# Editing a minibinder against MraZ

A phenylalanine sits on a helix of the transcriptional regulator MraZ, in a site that also offers alanines, an isoleucine and a pair of histidines. The binder facing it is a 76-residue design with two helices. All structures and binding outcomes here are computed, and none comes from an experiment.

Target: MDEKGRITLPAKFRDRTAGGVMLLRGQDRALFILTLAGFAKFAHNAIHADITDERQIGFQRYMLANAEDQHPDAQGRITIPAKMRDYAQLTKDIVLNGAGLRMEVWAADRWNQYQAAQEEAYATPARGVFDA

Starting binder: MSKEEKIKELAKQFFEDMKEFLKLLKKILKYRKKMSEGDESAKSDESRKKYEKHMKKLERLYKRIMKGSEELAKSQ

Computed backbone of the complex, before any changes:
């Protein structure tokens, strides 16, 4: 990420970003980058969610209320707003990865810690395998 | 009309629909926030009917957006 908070979108993802992308505050202090159609689907599902699940509805409403459109420049870059850089605790060292129909932006240290925790959980089977 | 011109027209319609979808989404979320805060103006029949009209239009746009997205994907 450069001094102005710009990141370069991968070429494969840029082909799906005609007209812009939506930038959202995601779970785990990550940012989500959605295509316009992907955002429409996400927003539609959130509006129709069961109101009795207040935690899920509250989180989705928070994501939608803070969503921002961004338009990649001629070099395929988008600017991450300062408030979103603060939310995700971004430094100059970031990780961009794909997660199905969305891209995710992580602070590199947080991504490495997340991956290490996932690898340890996978390598250490659940305790109950031999208690039956 | 050429294949390229048809694709450009589909993309134009898709982006116009997305712009309107975003406008309606903001109105719907604003209304829902007012209702959750107990705002008395949001409880009026006028406000409720306006909200319902926005929801119906959002549904029509959503269906068009999804169809347009699929058509654009097939044209590549």
């Amino acid at each position: 990420m450069d001094e102005k908070g710009r990141i370069t979108l991968p070429a494969k993802f840029r082909d799906r970003t005609a007209g812009g992308v939506m930038l959202l505050r995601g779970q785990d202090r990550a940012l989500f980058i959605l295509t316009l159609a992907g955002f429409a689907k996400f927003a539609h599902n959130a509006i129709h969610a069961d109101i009795t699940d207040e935690r899920q509805i509250g989180f989705q409403r928070y994501m939608l209320a803070n969503a921002e459109d961004q338009h990649p420049d001629a070099q395929g870059r988008i600017t991450i707003p300062a408030k979103m850089r603060d939310y995700a605790q971004l430094t100059k060292d970031i990780v961009l990865n794909g997660a199905g129909l969305r891209m995710e932006v992580w602070a590199a240290d947080r991504w490495n810690q997340y991956q290490a925790a996932q690898e340890e959980a996978y390598a250490t089977p659940a305790r109950g395998v031999f208690d039956a | 009309m050429s294949k390229e011109e048809k694709i450009k027209e589909l993309a134009k319609q898709f982006f116009e629909d997305m712009k309107e979808f975003l406008k309606l989404l903001k109105k719907i979320l604003k209304y829902r926030k007012k209702m959750s805060e107990g705002d008395e103006s949001a409880k009026s029949d006028e406000s409720r009917k306006k909200y319902e009209k926005h929801m119906k239009k959002l549904e029509r746009l959503y269906k068009r957006i999804m169809k347009g997205s699929e058509e654009l994907a097939k044209s590549q």

Each mutant is compared with the reference, the best design so far, beginning with the starting binder. Edits are always to the binder.

## F15L+M18V

On the binder's first helix, F15 rests against target G19, and M18 against target L36 and A40. What do smaller side chains do here?

Prediction: A gain, and this mutant becomes the reference. L15 meets target L36 and D69, V18 meets target L36 and F39, and binder L22 and K26 reach target L64. Less bulk may let the helix settle better, though the edits' separate shares are unknown.

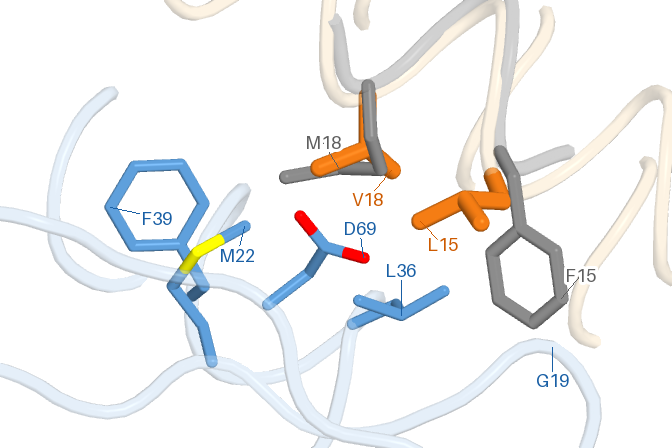
F15L+M18V near target G19, M22, L36, F39 and D69, with old side chains gray, new ones orange and target residues blue. Each close-up shows one of several predicted models, with close polar atoms joined by dashes; the text goes by what most predictions agree on, which may be fewer bonds.

## K19E

Binder K19 forms a salt bridge with target D69. What if its charge is reversed?

Prediction: The result is a loss. E19 has no lasting target contact, probably because an attraction has given way to repulsion between two acids.

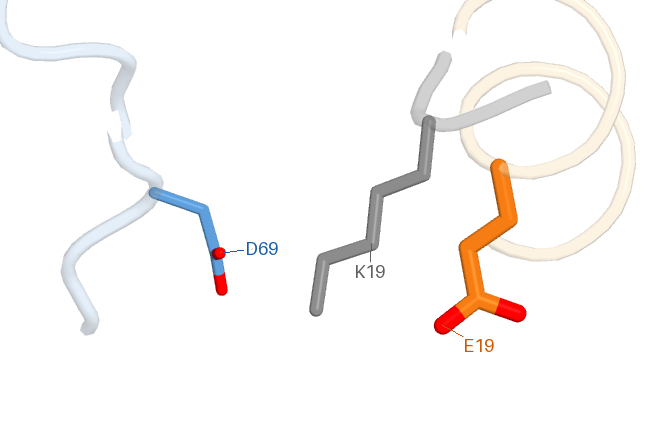
K19E beside target D69.

## A11Q+L72W

Binder A11 grazes target G19, while L72, on the second helix, touches target A18. How do larger residues fare?

Prediction: Together they bring a loss. Q11 only brushes target A18, and W72 finds no stable partner. Giving up the leucine's small hydrophobic contact may contribute.

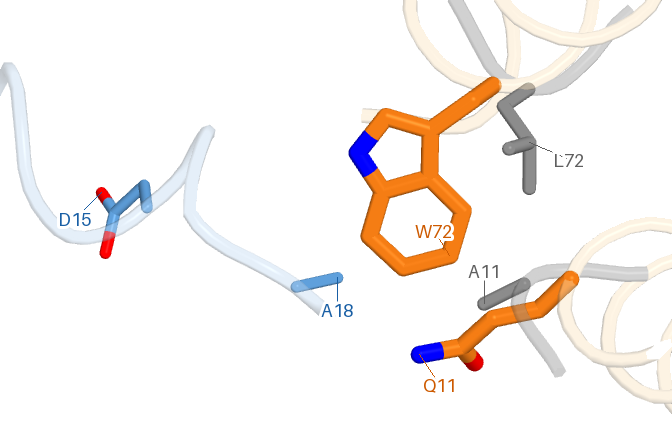
A11Q+L72W with target D15 and A18.

## F21Y+S36L

Binder F21 lies against target A40 and H44, and S36 against target E54. What follows from adding a hydroxyl to the ring and replacing the serine with leucine?

Prediction: Essentially no change, so the reference stays. Y21 keeps target A40 but not H44, and the new leucine touches target T52, E54 and I57. Binder K33 loses its salt bridge to target E54, so the added and forfeited contacts may cancel.

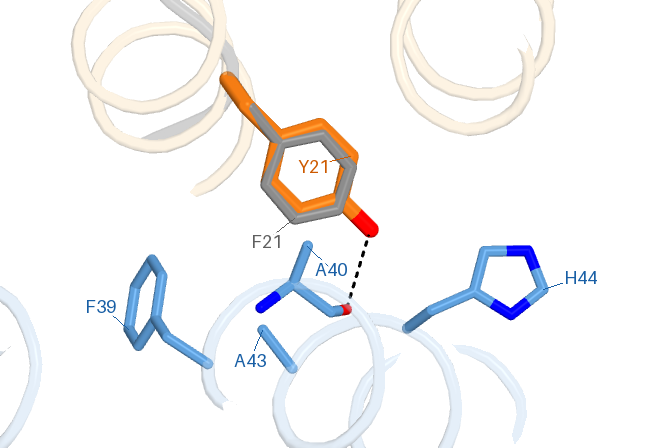
F21Y among target F39, A40, A43 and H44.

## L15F

Binder L15 contacts target L36 and D69. What happens if phenylalanine returns while V18 stays?

Prediction: A loss follows. F15 touches target G19 and D69 but not L36, and binder V18 parts from target F39. Leucine therefore matters in this setting, perhaps because a ring disturbs the seating of the helix.

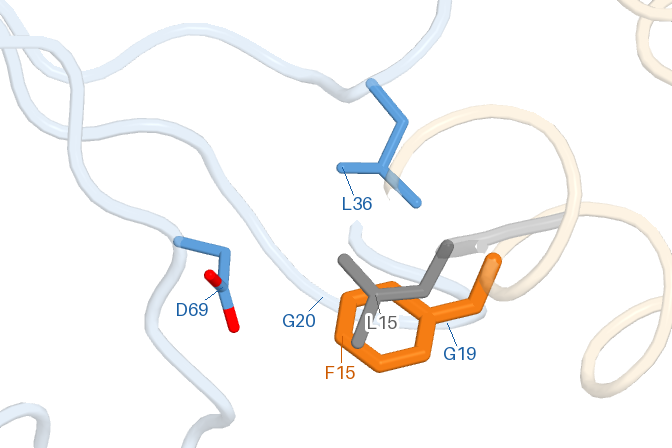
L15F with target G19, G20, L36 and D69.

## L22P+L72M

Binder L22 nestles against target F39 and L64, and L72 against target A18. Can proline and methionine take their places?

Prediction: The loss is large. P22 retains only target F39, and M72 makes no lasting contact. Proline lacks the backbone hydrogen a helix needs and is the likelier culprit, although it is not tested alone.

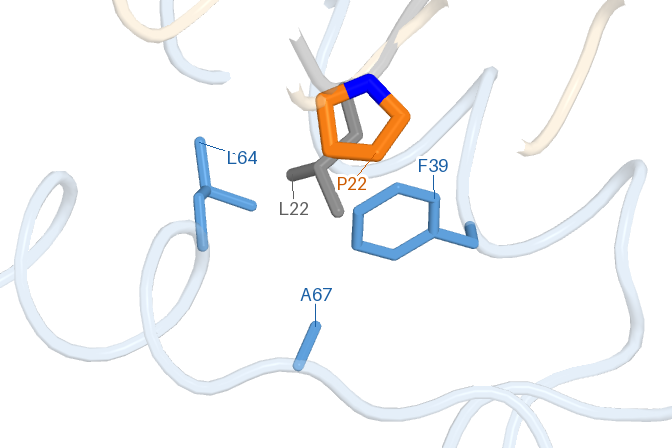
L22P near target F39, L64 and A67.

## S36W+E59H

Binder S36 touches target E54, and E59, on the second helix, hydrogen-bonds to target H44 and H48. What do rings do at these positions?

Prediction: They produce a loss. W36 reaches target E54 and R61, but H59 bonds only to target H44. The missing bond to H48 may outweigh anything the tryptophan adds.

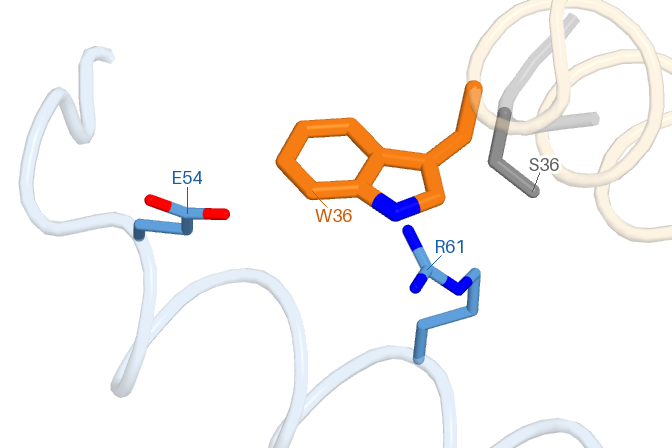
S36W with target E54 and R61.

## L72R

Binder L72 leans on target A18. How does arginine compare?

Prediction: It comes out as a loss. Like tryptophan and methionine before it, R72 holds no steady contact, which suggests that leucine better suits the small nonpolar alanine.

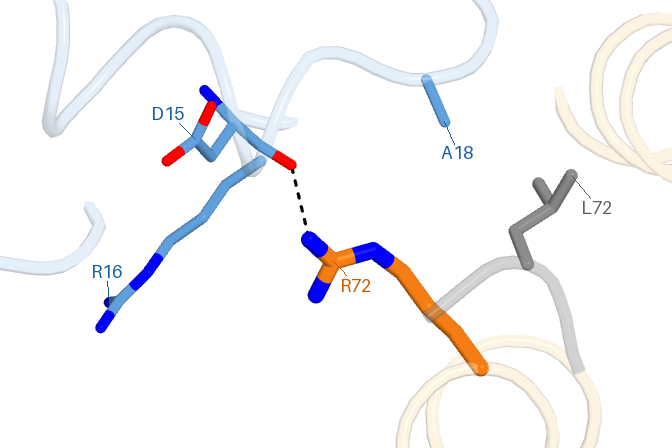
L72R near target D15, R16 and A18.

## A11I+R32I

Binder A11 skims target G19, while R32 lies along target I47 and hydrogen-bonds to its backbone. What if both become isoleucine?

Prediction: This mutant shows a loss. I11 has no stable partner, and I32 touches target R61 instead of I47. An isoleucine side chain cannot donate the hydrogen bond, a plausible part of the cost.

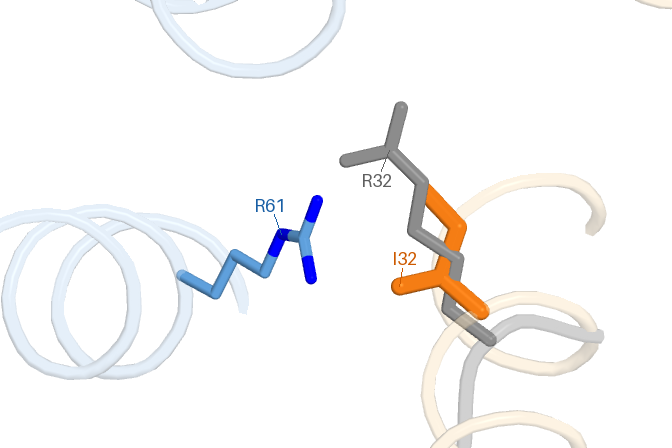
R32I beside target R61.

## A11T+M66I

Binder A11 lightly meets target G19, and M66, on the second helix, rests on target A37. How do β-branched residues serve here?

Prediction: The pair gives a loss. T11 makes no lasting contact, and I66 only grazes target A37 and K41. Isoleucine may lack methionine's reach, and threonine is less at home in a helix than alanine.

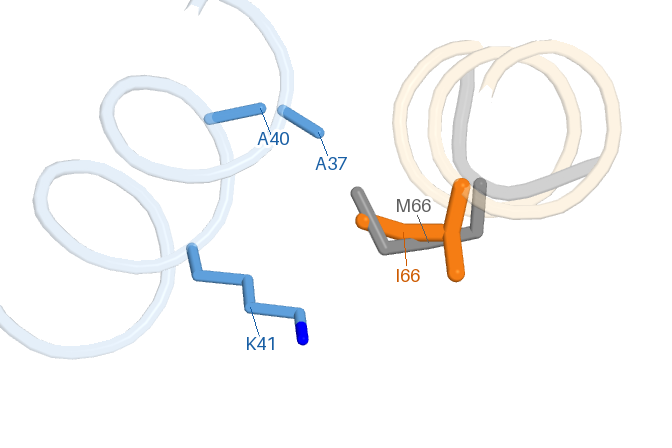
M66I with target A37, A40 and K41.

## K30F+Y62S

Binder K30 brushes target R61, while Y62, on the second helix, spans target A40, K41 and H44. What comes of adding one ring and removing another?

Prediction: A large loss, and the binder shifts on the target. F30 finds no steady partner, and S62 only skims target I47 and H48. Removing the broad tyrosine surface probably helps unseat the binder.

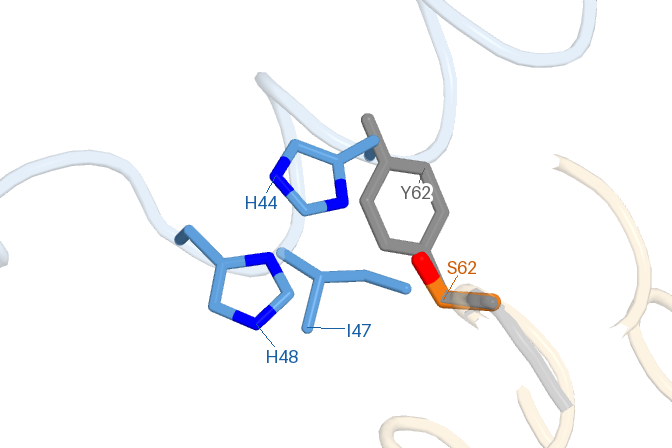
Y62S near target H44, I47 and H48.

## V18I

Binder V18 sits against target L36 and F39. What difference does one more carbon make?

Prediction: It leads to a loss. I18 keeps target L36 but not F39, and binder L15 and L22 lose target L36 and L64, respectively. The space appears to fit valine closely.

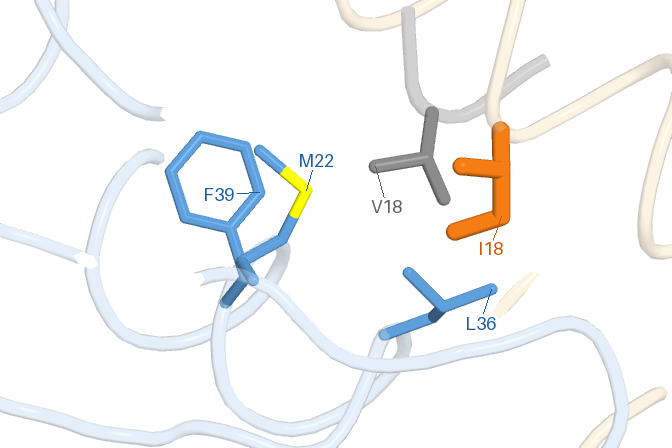
V18I with target M22, L36 and F39.

## I65F

Binder I65, on the second helix, touches target A40. How does an aromatic side chain fare there?

Prediction: The mutant suffers a large loss. F65 still touches target A40, so the local contact does not explain it. Binder F14, L15 and V18 all lose contacts, hinting that the added bulk displaces the first helix.

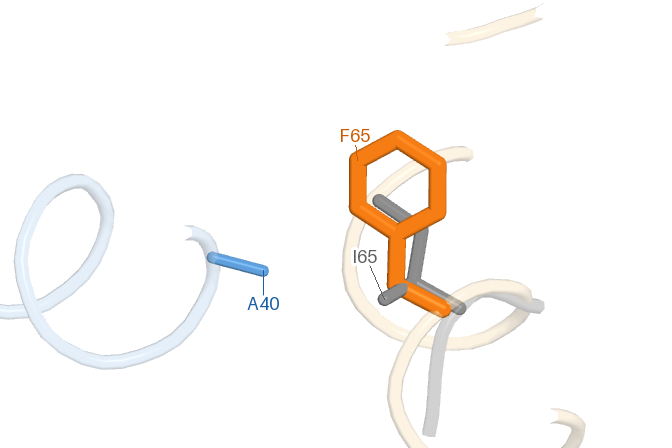
I65F beside target A40.

## L22I+Y62G

Binder L22 contacts target F39 and L64, and Y62 covers target A40, K41 and H44. What happens with isoleucine and glycine instead?

Prediction: A large loss accompanies a change in the binder's placement. I22 moves to target A65 and A67, and G62 hardly reaches target I47. The shift echoes the mutant containing Y62S and points toward the tyrosine, though neither mutant isolates it.

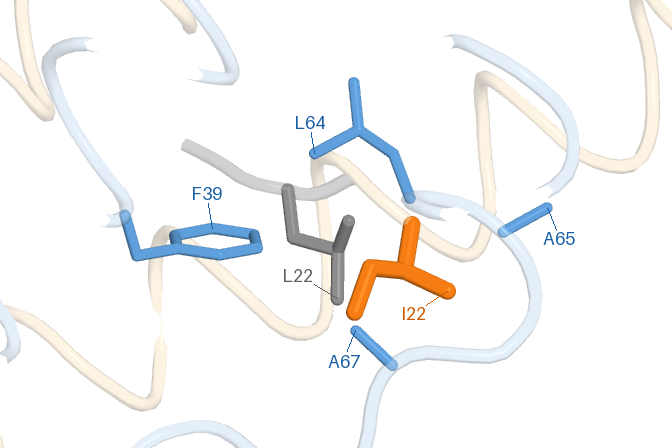
L22I with target F39, L64, A65 and A67.

## E59K

Binder E59 hydrogen-bonds to target H44 and H48. What does lysine do in its place?

Prediction: This single edit causes a large loss. K59 only brushes the two histidines. They seem to favor a carboxylate, which can accept hydrogen bonds from both.

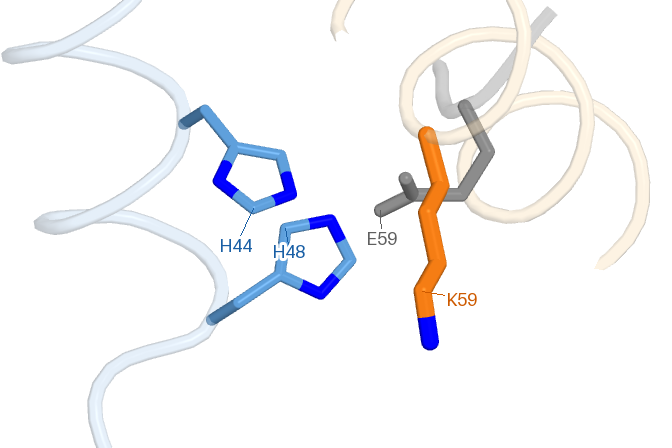
E59K facing target H44 and H48.

## E4A

Binder E4, near the start of the first helix, has no lasting target contact. Does alanine there make a difference?

Prediction: It yields a gain, and the mutant becomes the reference. A4 has no steady partner either, so contacts do not explain the result. Alanine's helix preference or the removal of a negative charge might contribute.

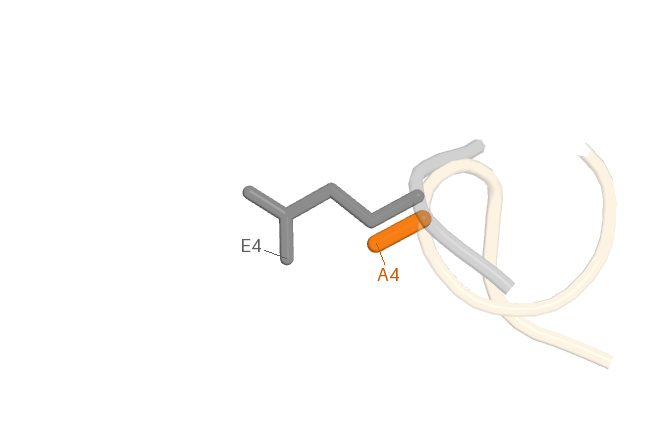
E4A, with no target residue close enough to be drawn.

## R32P+E59S

Binder R32 bonds to the backbone of target I47, and E59 to target H44 and H48. How do proline and serine compare?

Prediction: They amount to a loss. P32 has no stable contact, and S59 only grazes the histidines. Missing hydrogen bonds at either position, or helix strain from proline, could be responsible.

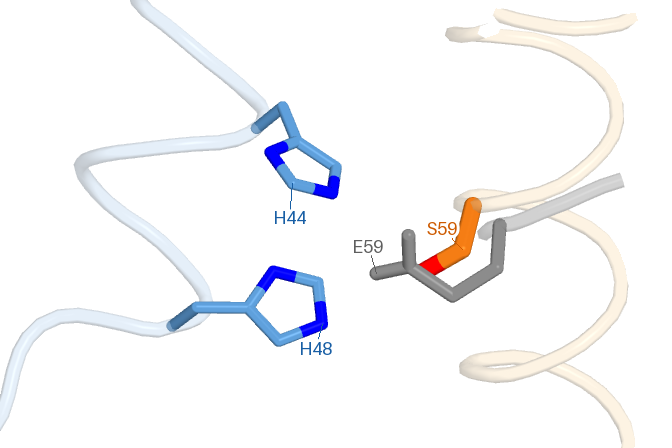
E59S near target H44 and H48.

## What MraZ wants from a binder

The best design overall carries E4A+F15L+M18V. It shows a large predicted gain over the start, and its interface is modelled with confidence.

Final binder: MSKAEKIKELAKQFLEDVKEFLKLLKKILKYRKKMSEGDESAKSDESRKKYEKHMKKLERLYKRIMKGSEELAKSQ

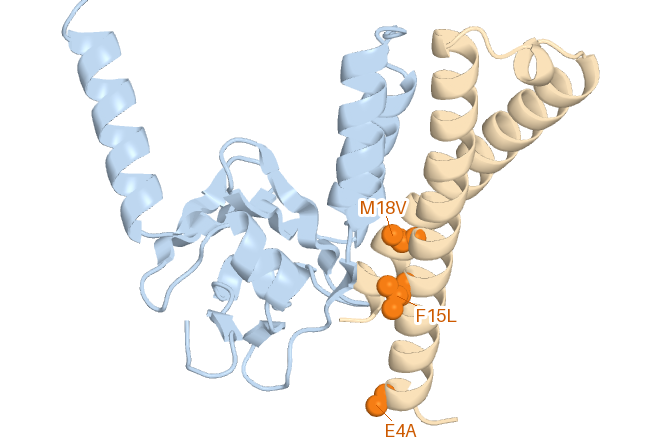
The final complex, with the target pale blue, the binder pale orange and side chains that differ from the start as orange spheres.

The predictions favor a closely fitted hydrophobic face on the binder's first helix. F14, L15 and V18 gather around target L36, A37 and F39, with leucine preferred to phenylalanine at 15 and valine to isoleucine at 18. Binder F21, L22, L25 and L29 extend that face toward target I47 and L64. On the second helix, the models favor a broad aromatic at 62, isoleucine at 65 and leucine at 72, with weaker evidence for methionine at 66.

Polar partners complete the predicted interface: a positive side chain at binder 19 for target D69, a carboxylate at 59 for target H44 and H48, and probably arginine at 32 for the backbone of target I47. Away from the interface, alanine is preferred to glutamate at binder position 4.

The predictions argue against reversing the charge at binder 19 or 59 and against adding bulk at 15, 18 or 65. On the evidence of paired edits, they also disfavor proline within the first helix and a small residue in place of Y62.